Target, a ROK family protein from Hyphomicrobiales: MNARRLVAVAGEGNETASALLDRYARNVSVGIANLQQTMAPNFFILHGDVVGGGPVMTEAIDRHVRQLVPTRPGGEVEIVAGDAEDVAALRGAAGLVLSEALQFAV

Starting binder, a nanobody: QVQLVESGGGLAQAGGSLRLSCAASGRTSSIKSIAWFRQPPGKEREFVAAGRWNGGSTYYADSVKGRFTISRDNAKNTVYLQMNSLKPEDTAVYYCAAPGGIIYTLAEYYDYWGQGTQVTVSS

Modelled complex:
Amino acid sequence: MNARRLVAVAGEGNETASALLDRYARNVSVGIANLQQTMAPNFFILHGDVVGGGPVMTEAIDRHVRQLVPTRPGGEVEIVAGDAEDVAALRGAAGLVLSEALQFAV
Amino acid sequence: QVQLVESGGGLAQAGGSLRLSCAASGRTSSIKSIAWFRQPPGKEREFVAAGRWNGGSTYYADSVKGRFTISRDNAKNTVYLQMNSLKPEDTAVYYCAAPGGIIYTLAEYYDYWGQGTQVTVSS
Repeated sequence: MNARRLVAVAGEGNETASALLDRYARNVSVGIANLQQTMAPNFFILHGDVVGGGPVMTEAIDRHVRQLVPTRPGGEVEIVAGDAEDVAALRGAAGLVLSEALQFAV
Repeated sequence: QVQLVESGGGLAQAGGSLRLSCAASGRTSSIKSIAWFRQPPGKEREFVAAGRWNGGSTYYADSVKGRFTISRDNAKNTVYLQMNSLKPEDTAVYYCAAPGGIIYTLAEYYDYWGQGTQVTVSS
């Protein structure tokens, strides 16, 4: 099951799918938080399957990241999502591209 | 809900400039970011530029980087796209769009769209 299908099934009221969606988003967000702590890139680009889940998935990820990473003077962690072609255009923003390395089976 | 209205389009010569405006109304407090897309004749919409509503980082497609600048006037709830060094390839209908949350380069993930404004660049 991919992120797009997971979001669709959760939207039908399936409680197991909704719980799995939240766990998936939380796991991605823990990965982002760990990378932010170790490398401090301040900027993350989501790419691949996770983007296919659309706003429901990516907003859940952003919400979890806000909870895991304290706001500090000088800025917030920024998350952007897009296609591989568009990600290449964004790489000049000194960020991390999160792609197949954070895939989570559902 | 949120309404977006583009303006400032028109005819320009190659090398010229235009400034597009995107005025937001309605529940503007829910807007966290604004993006510009364009649709060239016979092509799909493509990402042009994006930025946070309240300031912060801006992002540009490679084809416009260095020529286009996005800016904001929060007092007027308006985002601008300053387009310099225009090329015939910039001819398109330009749209502003607002997502519910993070910035996307994918048009299908935007909830709110303006009606579009035509930009035509002649050689």

The site lay along the target's strand from Glu78 to Ala81, flanked by a helical surface from Val51 to Asp62 and a hydrophobic patch of Phe43, Val80 and Leu90. The nanobody's CDR3 paired with the strand, and CDR2 reached the patch. Numbering is sequential along each chain, not an antibody scheme. All structures and binding effects here were computed, not measured.

The first mutant was Thr105Leu, in CDR3. The threonine shared a backbone hydrogen bond with target Ala81, and both touched and hydrogen-bonded to Asp86. When evaluated, the substitution hurt predicted binding. The mutant had no reliable pose, but leucine lacks a hydroxyl, so losing the Asp86 bond was a plausible cost. The starting design remained the running best.

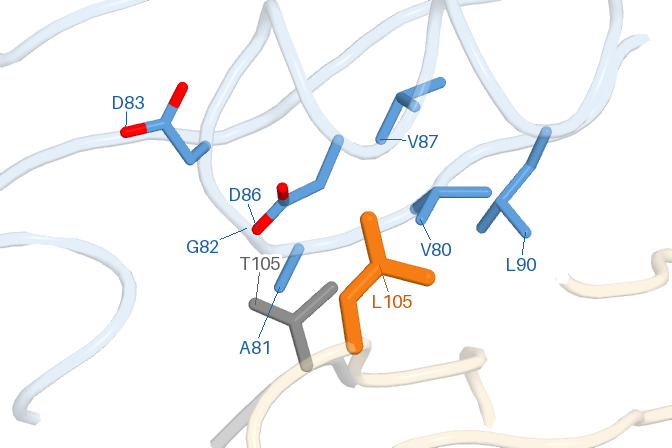
Thr105Leu near target Ala81, Asp86 and Leu90, with the old side chain gray, the new one orange and target residues blue. Only one of the repeated predictions is pictured each time, with dashes for its possible hydrogen bonds; a bond that most other predictions lack is treated as absent in the text.

Arg52Thr replaced a CDR2 arginine that lay against target Glu78 and formed a salt bridge with it. The binding outlook was likely negative. New contacts could not be assigned; presumably the short, neutral threonine was a poorer partner for this acidic surface.

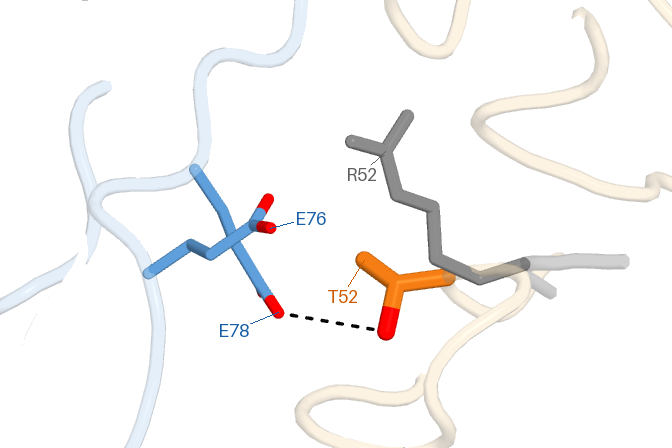
Arg52Thr beside target Glu76 and Glu78.

Tyr59Asp changed the CDR2 ring that covered target Phe43, Val80 and Leu90. Its computed effect on binding was unfavorable. No dependable pose emerged, though a short carboxylate seemed ill suited to covering a hydrophobic patch.

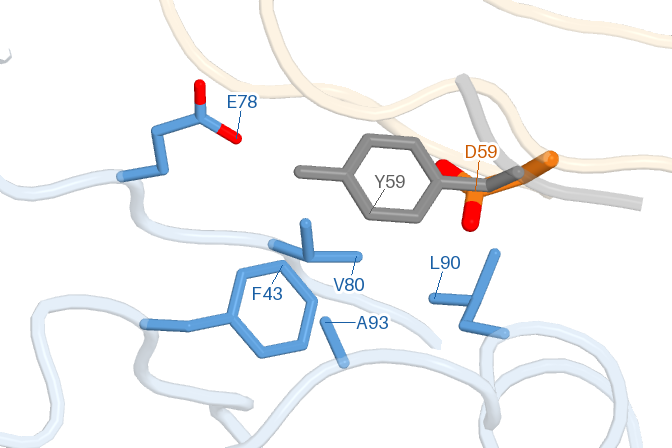
Tyr59Asp with target Phe43, Val80 and Leu90.

Tyr59Glu, Ile102Leu and Thr105Leu came together. Tyr59 sat on the patch and Thr105 held target Ala81 and Asp86, while Ile102 touched target Thr58, Asp62 and Ile79 and made a backbone hydrogen bond to target Glu59. Predicted affinity sank below the running best. The pose was uncertain and the blame could not be divided, although Thr105Leu had already been costly alone.

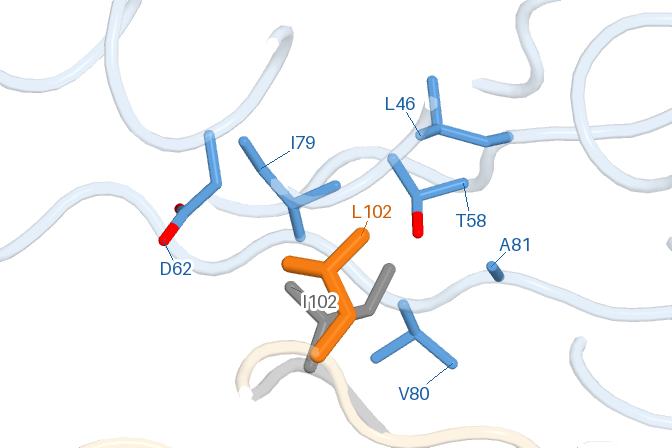
Ile102Leu among target Thr58, Asp62 and Ile79.

Tyr104Asp removed a CDR3 ring that rested on target Pro55, Thr58 and Ala81 and hydrogen-bonded to Thr58. Modelled affinity decreased relative to the running best. The new contacts were unresolved, but aspartate was probably too small and polar to fill the space between helix and strand.

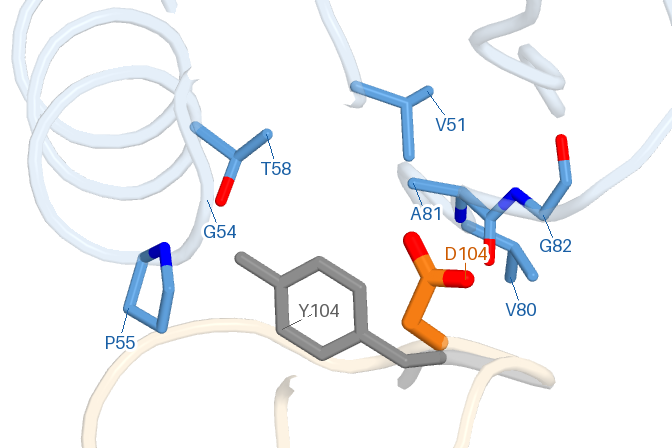
Tyr104Asp laid onto the earlier design's pose, near target Pro55, Thr58 and Ala81.

Tyr59Gln put a neutral amide in place of the ring on target Phe43, Val80 and Leu90. Against the running best, this mutant was predicted to bind more weakly. It could not be placed reliably. Since glutamine is uncharged, the result suggested that losing the ring's packing was itself a cost.

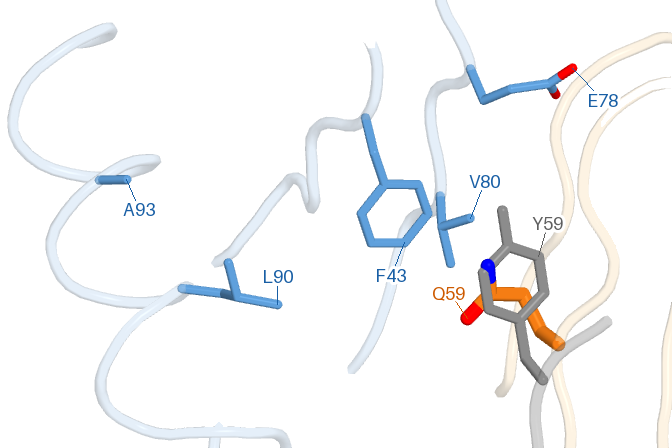
Tyr59Gln near target Phe43, Val80 and Leu90.

Tyr109Gln altered a CDR3 tyrosine that lay over target Val51, Gly54 and Pro55 and hydrogen-bonded to the Val51 backbone. The substitution hurt computed binding. No clear pose was available, but glycine leaves backbone exposed, and a flat ring probably covered that surface better than a flexible amide.

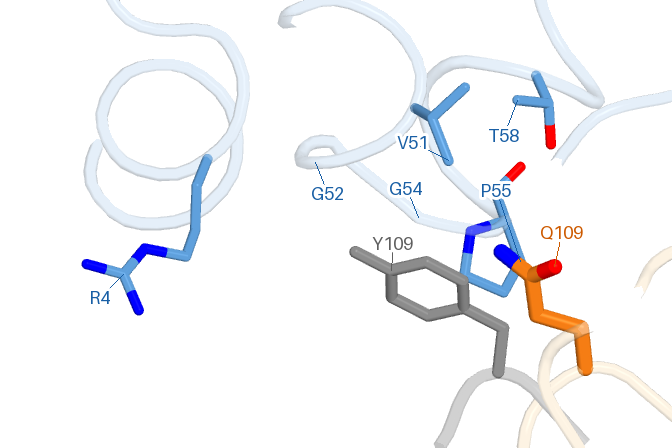
Tyr109Gln beside target Val51, Gly54 and Pro55.

Arg52Lys, Thr105Glu and Tyr109Trp changed, respectively, the binder's partners for target Glu78, for Ala81 and Asp86, and for Val51, Gly54 and Pro55. The predicted binding outlook was negative, and the arrangement was uncertain. Repulsion between the new glutamate and target Asp86 was one possibility, but no substitution was isolated.

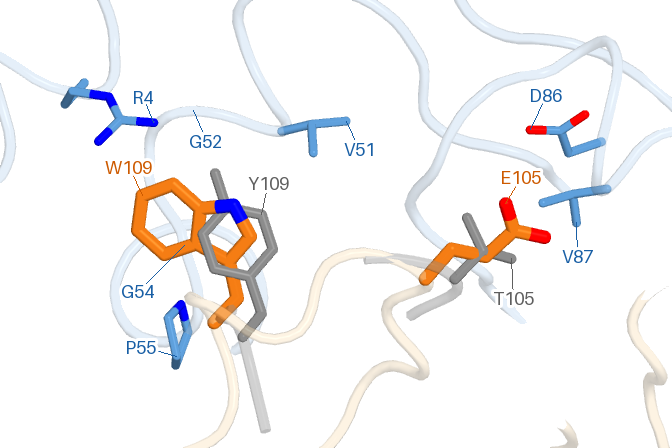
Tyr109Trp and Thr105Glu with target Val51, Pro55 and Asp86.

Tyr59Ser, Ile103Val and Tyr104Asn shortened three side chains. Tyr59 covered the hydrophobic patch, Ile103 touched target Val80 and paired with the Ala81 backbone, and Tyr104 met target Pro55, Thr58 and Ala81. The modelled effect on binding was unfavorable. Without a trustworthy pose, lost packing was only a likely explanation. The starting design was still the running best.

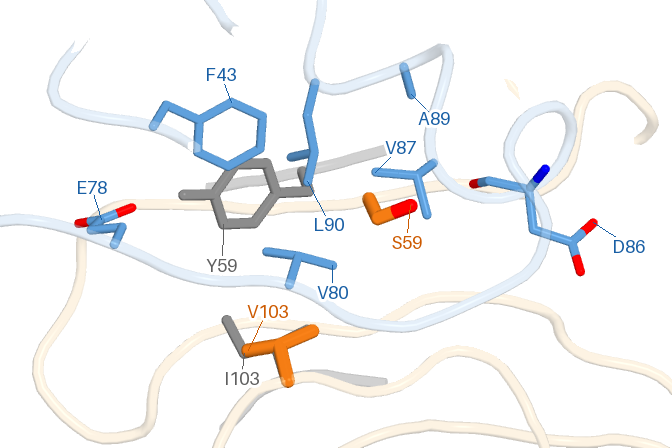
Tyr59Ser and Ile103Val near target Phe43, Val80 and Leu90.

Pro99Asn changed a residue at the base of CDR3 that had no consistent contact with the target. Predicted affinity rose far above the running best. The asparagine made no consistent contact either, although binder Thr105 now touched target Leu90. The contacts did not explain so large a gain. Proline restricts the backbone, so its removal may have let the loop settle better against the strand. Pro99Asn was carried forward.

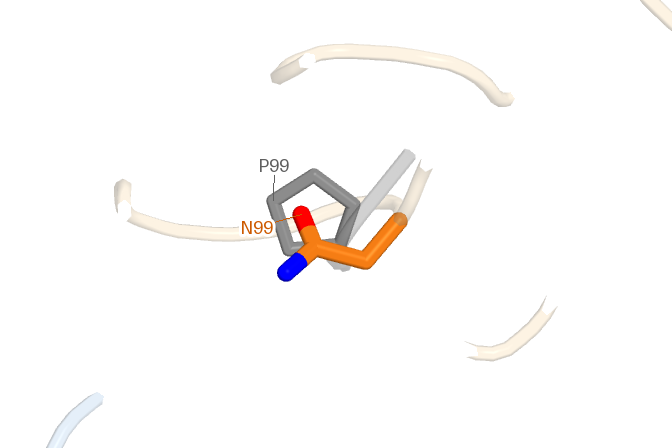
Pro99Asn, with no target residue close enough to be drawn.

On that background, Tyr59Glu alone replaced the ring that still covered target Phe43, Val80 and Leu90. Computed affinity decreased sharply relative to the running best. The mutant had no settled pose; in this setting, glutamate apparently could not make up for the lost hydrophobic packing.

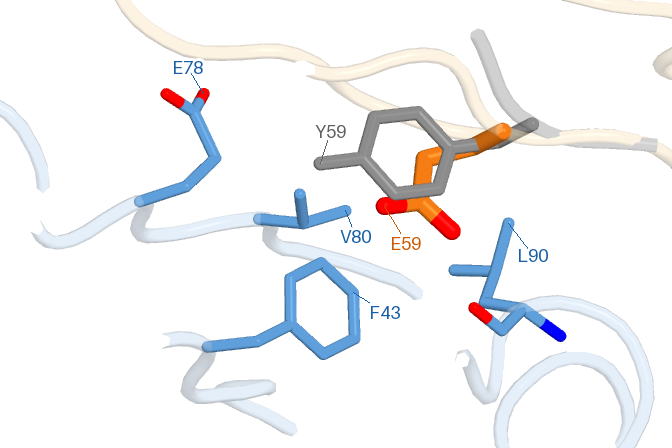
Tyr59Glu with target Phe43, Val80 and Leu90.

Tyr109Thr removed the ring that touched target Gly54 and Pro55 and hydrogen-bonded to the Val51 backbone. Compared with the running best, the mutant was expected to bind far more weakly. Its contacts were unclear, but threonine was probably too short to cover this surface.

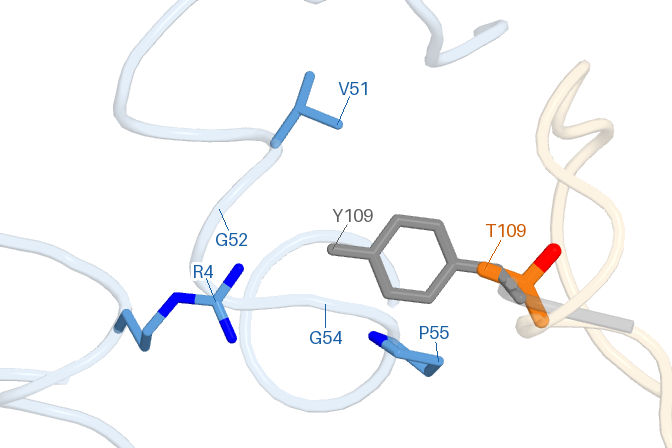
Tyr109Thr near target Val51, Gly54 and Pro55.

Tyr59Glu, Ile102Leu and Ile103Pro were combined. Tyr59 lay on the hydrophobic patch; Ile102 touched target Glu59, Asp62 and Ile79, with a backbone hydrogen bond to that glutamate; and Ile103 touched target Val80 and paired with Ala81. Together the substitutions helped predicted binding, and all three joined Pro99Asn in the running best.

Binder Glu59 kept contact with target Phe43 and formed a salt bridge with Arg91. Leu102 lay against target Thr58, Asp62 and Ile79, its backbone now bonding to Thr58. Pro103 gave up target Val80 but kept the Ala81 backbone bond, which proline can accept through its carbonyl. Binder Arg52 gained salt bridges to target Asp62 and Glu76, while approaching the like-charged Arg66. Meanwhile, Tyr104 lost its contact with target Pro55 and its hydrogen bond to Thr58, and Tyr109 lost its bond to target Val51.

The binder seemed to have shifted, trading some packing and hydrogen bonds for charge pairs. Tyr59Glu had fared very poorly alone, so it appeared to depend on one or both loop substitutions, and none of the three could be credited separately.

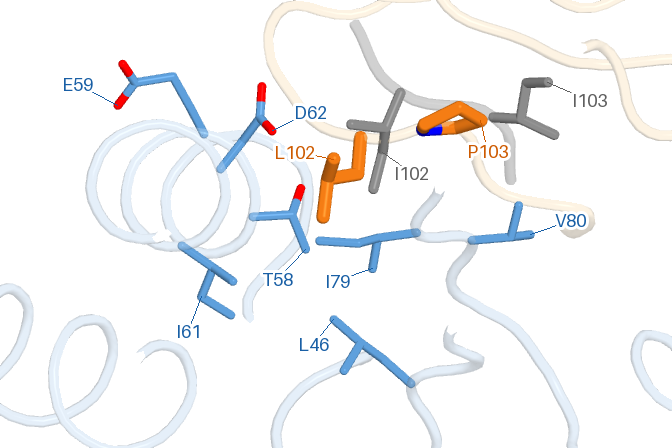
Ile102Leu and Ile103Pro among target Thr58, Asp62, Ile79 and Val80.

Pro103Arg, Thr105His and Asp111Gly followed. Pro103 and Thr105 both paired with the backbone of target Ala81, whereas Asp111 only grazed target Pro55. The computed effect on binding was strongly unfavorable. No reliable pose resulted. Two bulky side chains may have disturbed the strand pairing, though the glycine could also have loosened the loop.

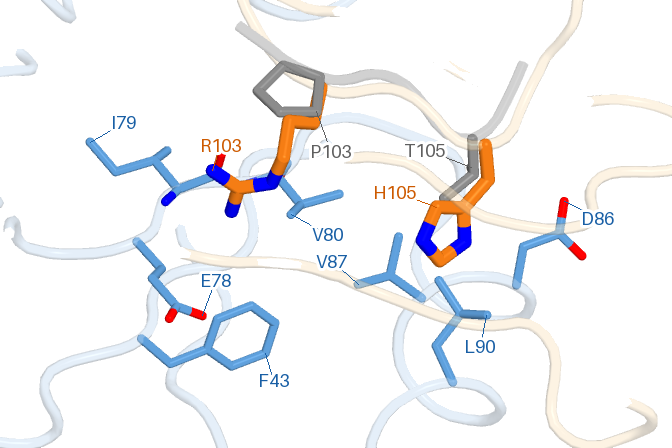
Thr105His and Pro103Arg laid onto the earlier design's pose, near target Val80, Asp86 and Leu90.

Tyr109Lys replaced the ring now resting on target Val51, Gly52 and Gly54. Predicted affinity sank far below the running best. The new contacts could not be established. Lysine offers no flat face, and the target's nearby Arg4 might also have repelled it.

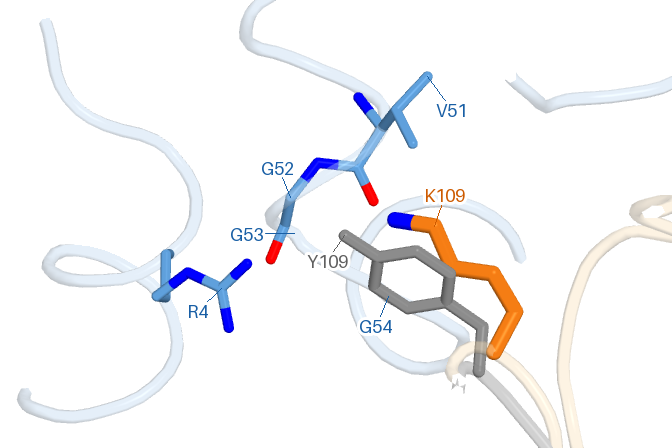
Tyr109Lys laid onto the earlier design's pose, beside target Arg4, Val51, Gly52 and Gly54.

Tyr109Phe took only the hydroxyl from the same ring on target Val51, Gly52 and Gly54. Modelled affinity roughly matched the running best. Phenylalanine kept those contacts and added target Pro55; binder Thr105 picked up target Val87, and Leu106 lost target Asp83. This suggested that the ring mattered and the hydroxyl was dispensable on this background. Tyr109 was retained.

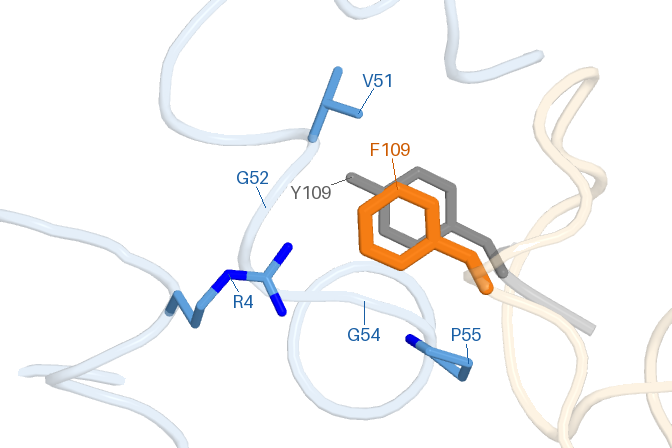
Tyr109Phe with target Val51, Gly52, Gly54 and Pro55.

Ser57Thr, Leu102Phe and Leu106Ile spanned CDR2 and CDR3. Ser57 touched target Glu78, Leu102 sat among target Thr58, Asp62 and Ile79, and Leu106 lay on target Gly82 and Asp83. Against the running best, the mutant was predicted to bind much more weakly. Its placement was uncertain. Phenylalanine may have crowded the space between helix and strand, but the two beta-branched replacements could also have contributed.

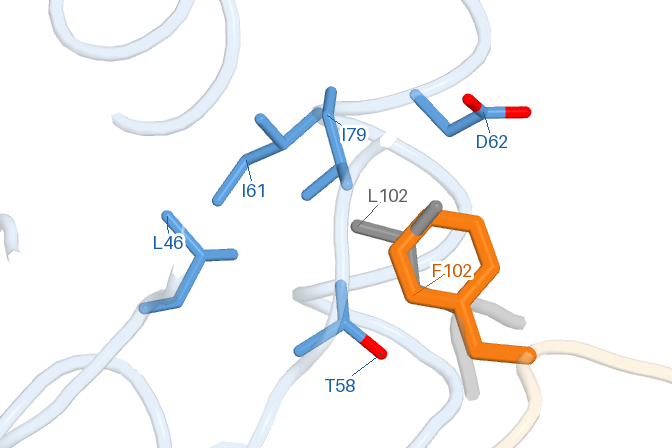
Leu102Phe among target Leu46, Thr58, Ile61, Asp62 and Ile79.

Tyr104Asp, Thr105Gly and Asp111Gly all fell in CDR3. Tyr104 touched target Val51, Gly54, Thr58 and Ala81 and hydrogen-bonded to the Val51 and Gly54 backbones; Thr105 paired with target Ala81, and Asp111 brushed target Pro55. The combination badly hurt predicted binding and gave no dependable pose. Tyr104Asp had been costly alone on the starting design, and the glycines may have added unhelpful flexibility.

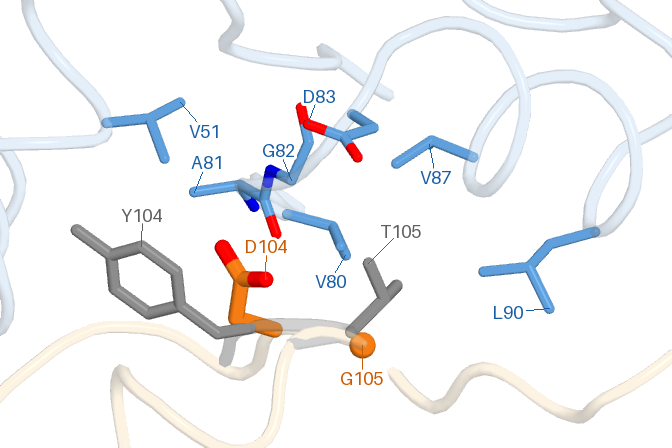
Tyr104Asp and Thr105Gly laid onto the earlier design's pose, near target Val51, Ala81 and Gly82.

The overall best carried Tyr59Glu, Pro99Asn, Ile102Leu and Ile103Pro: QVQLVESGGGLAQAGGSLRLSCAASGRTSSIKSIAWFRQPPGKEREFVAAGRWNGGSTEYADSVKGRFTISRDNAKNTVYLQMNSLKPEDTAVYYCAANGGLPYTLAEYYDYWGQGTQVTVSS

Its predicted binding was far better than that of the starting design, and its interface was modelled with moderate confidence. In this complex, binder Asn99 touched target Pro55.

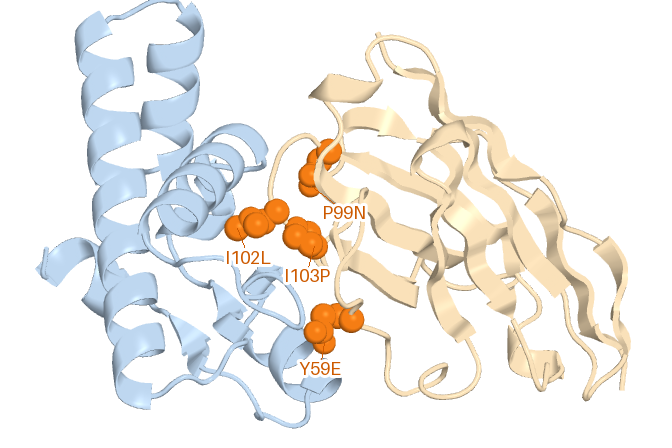
The whole final complex, with the target pale blue, the binder pale orange and the side chains that differ from the start as orange spheres.

Overall, the predictions favored a CDR3 that paired with the backbone of target Ala81 through binder positions 103 and 105 and laid aromatic rings on the surface around target Val51 and Gly54. That meant tyrosine at 104 and tyrosine or phenylalanine at 109. They favored asparagine over proline at 99, the one large gain traced to a single substitution, and were consistent with a medium aliphatic side chain at 102, threonine at 105, and arginine at 52 facing the target's acidic residues. Binder position 59 suited either tyrosine on the hydrophobic patch or glutamate reaching target Arg91, the latter only alongside Leu102 and Pro103. The predictions disfavored polar replacements of Tyr59 on their own, nonaromatic residues at 109, aspartate at 104, leucine at 105 and threonine at 52. Bulkier residues at 102 and 103 also looked risky, though that evidence came only from combined substitutions.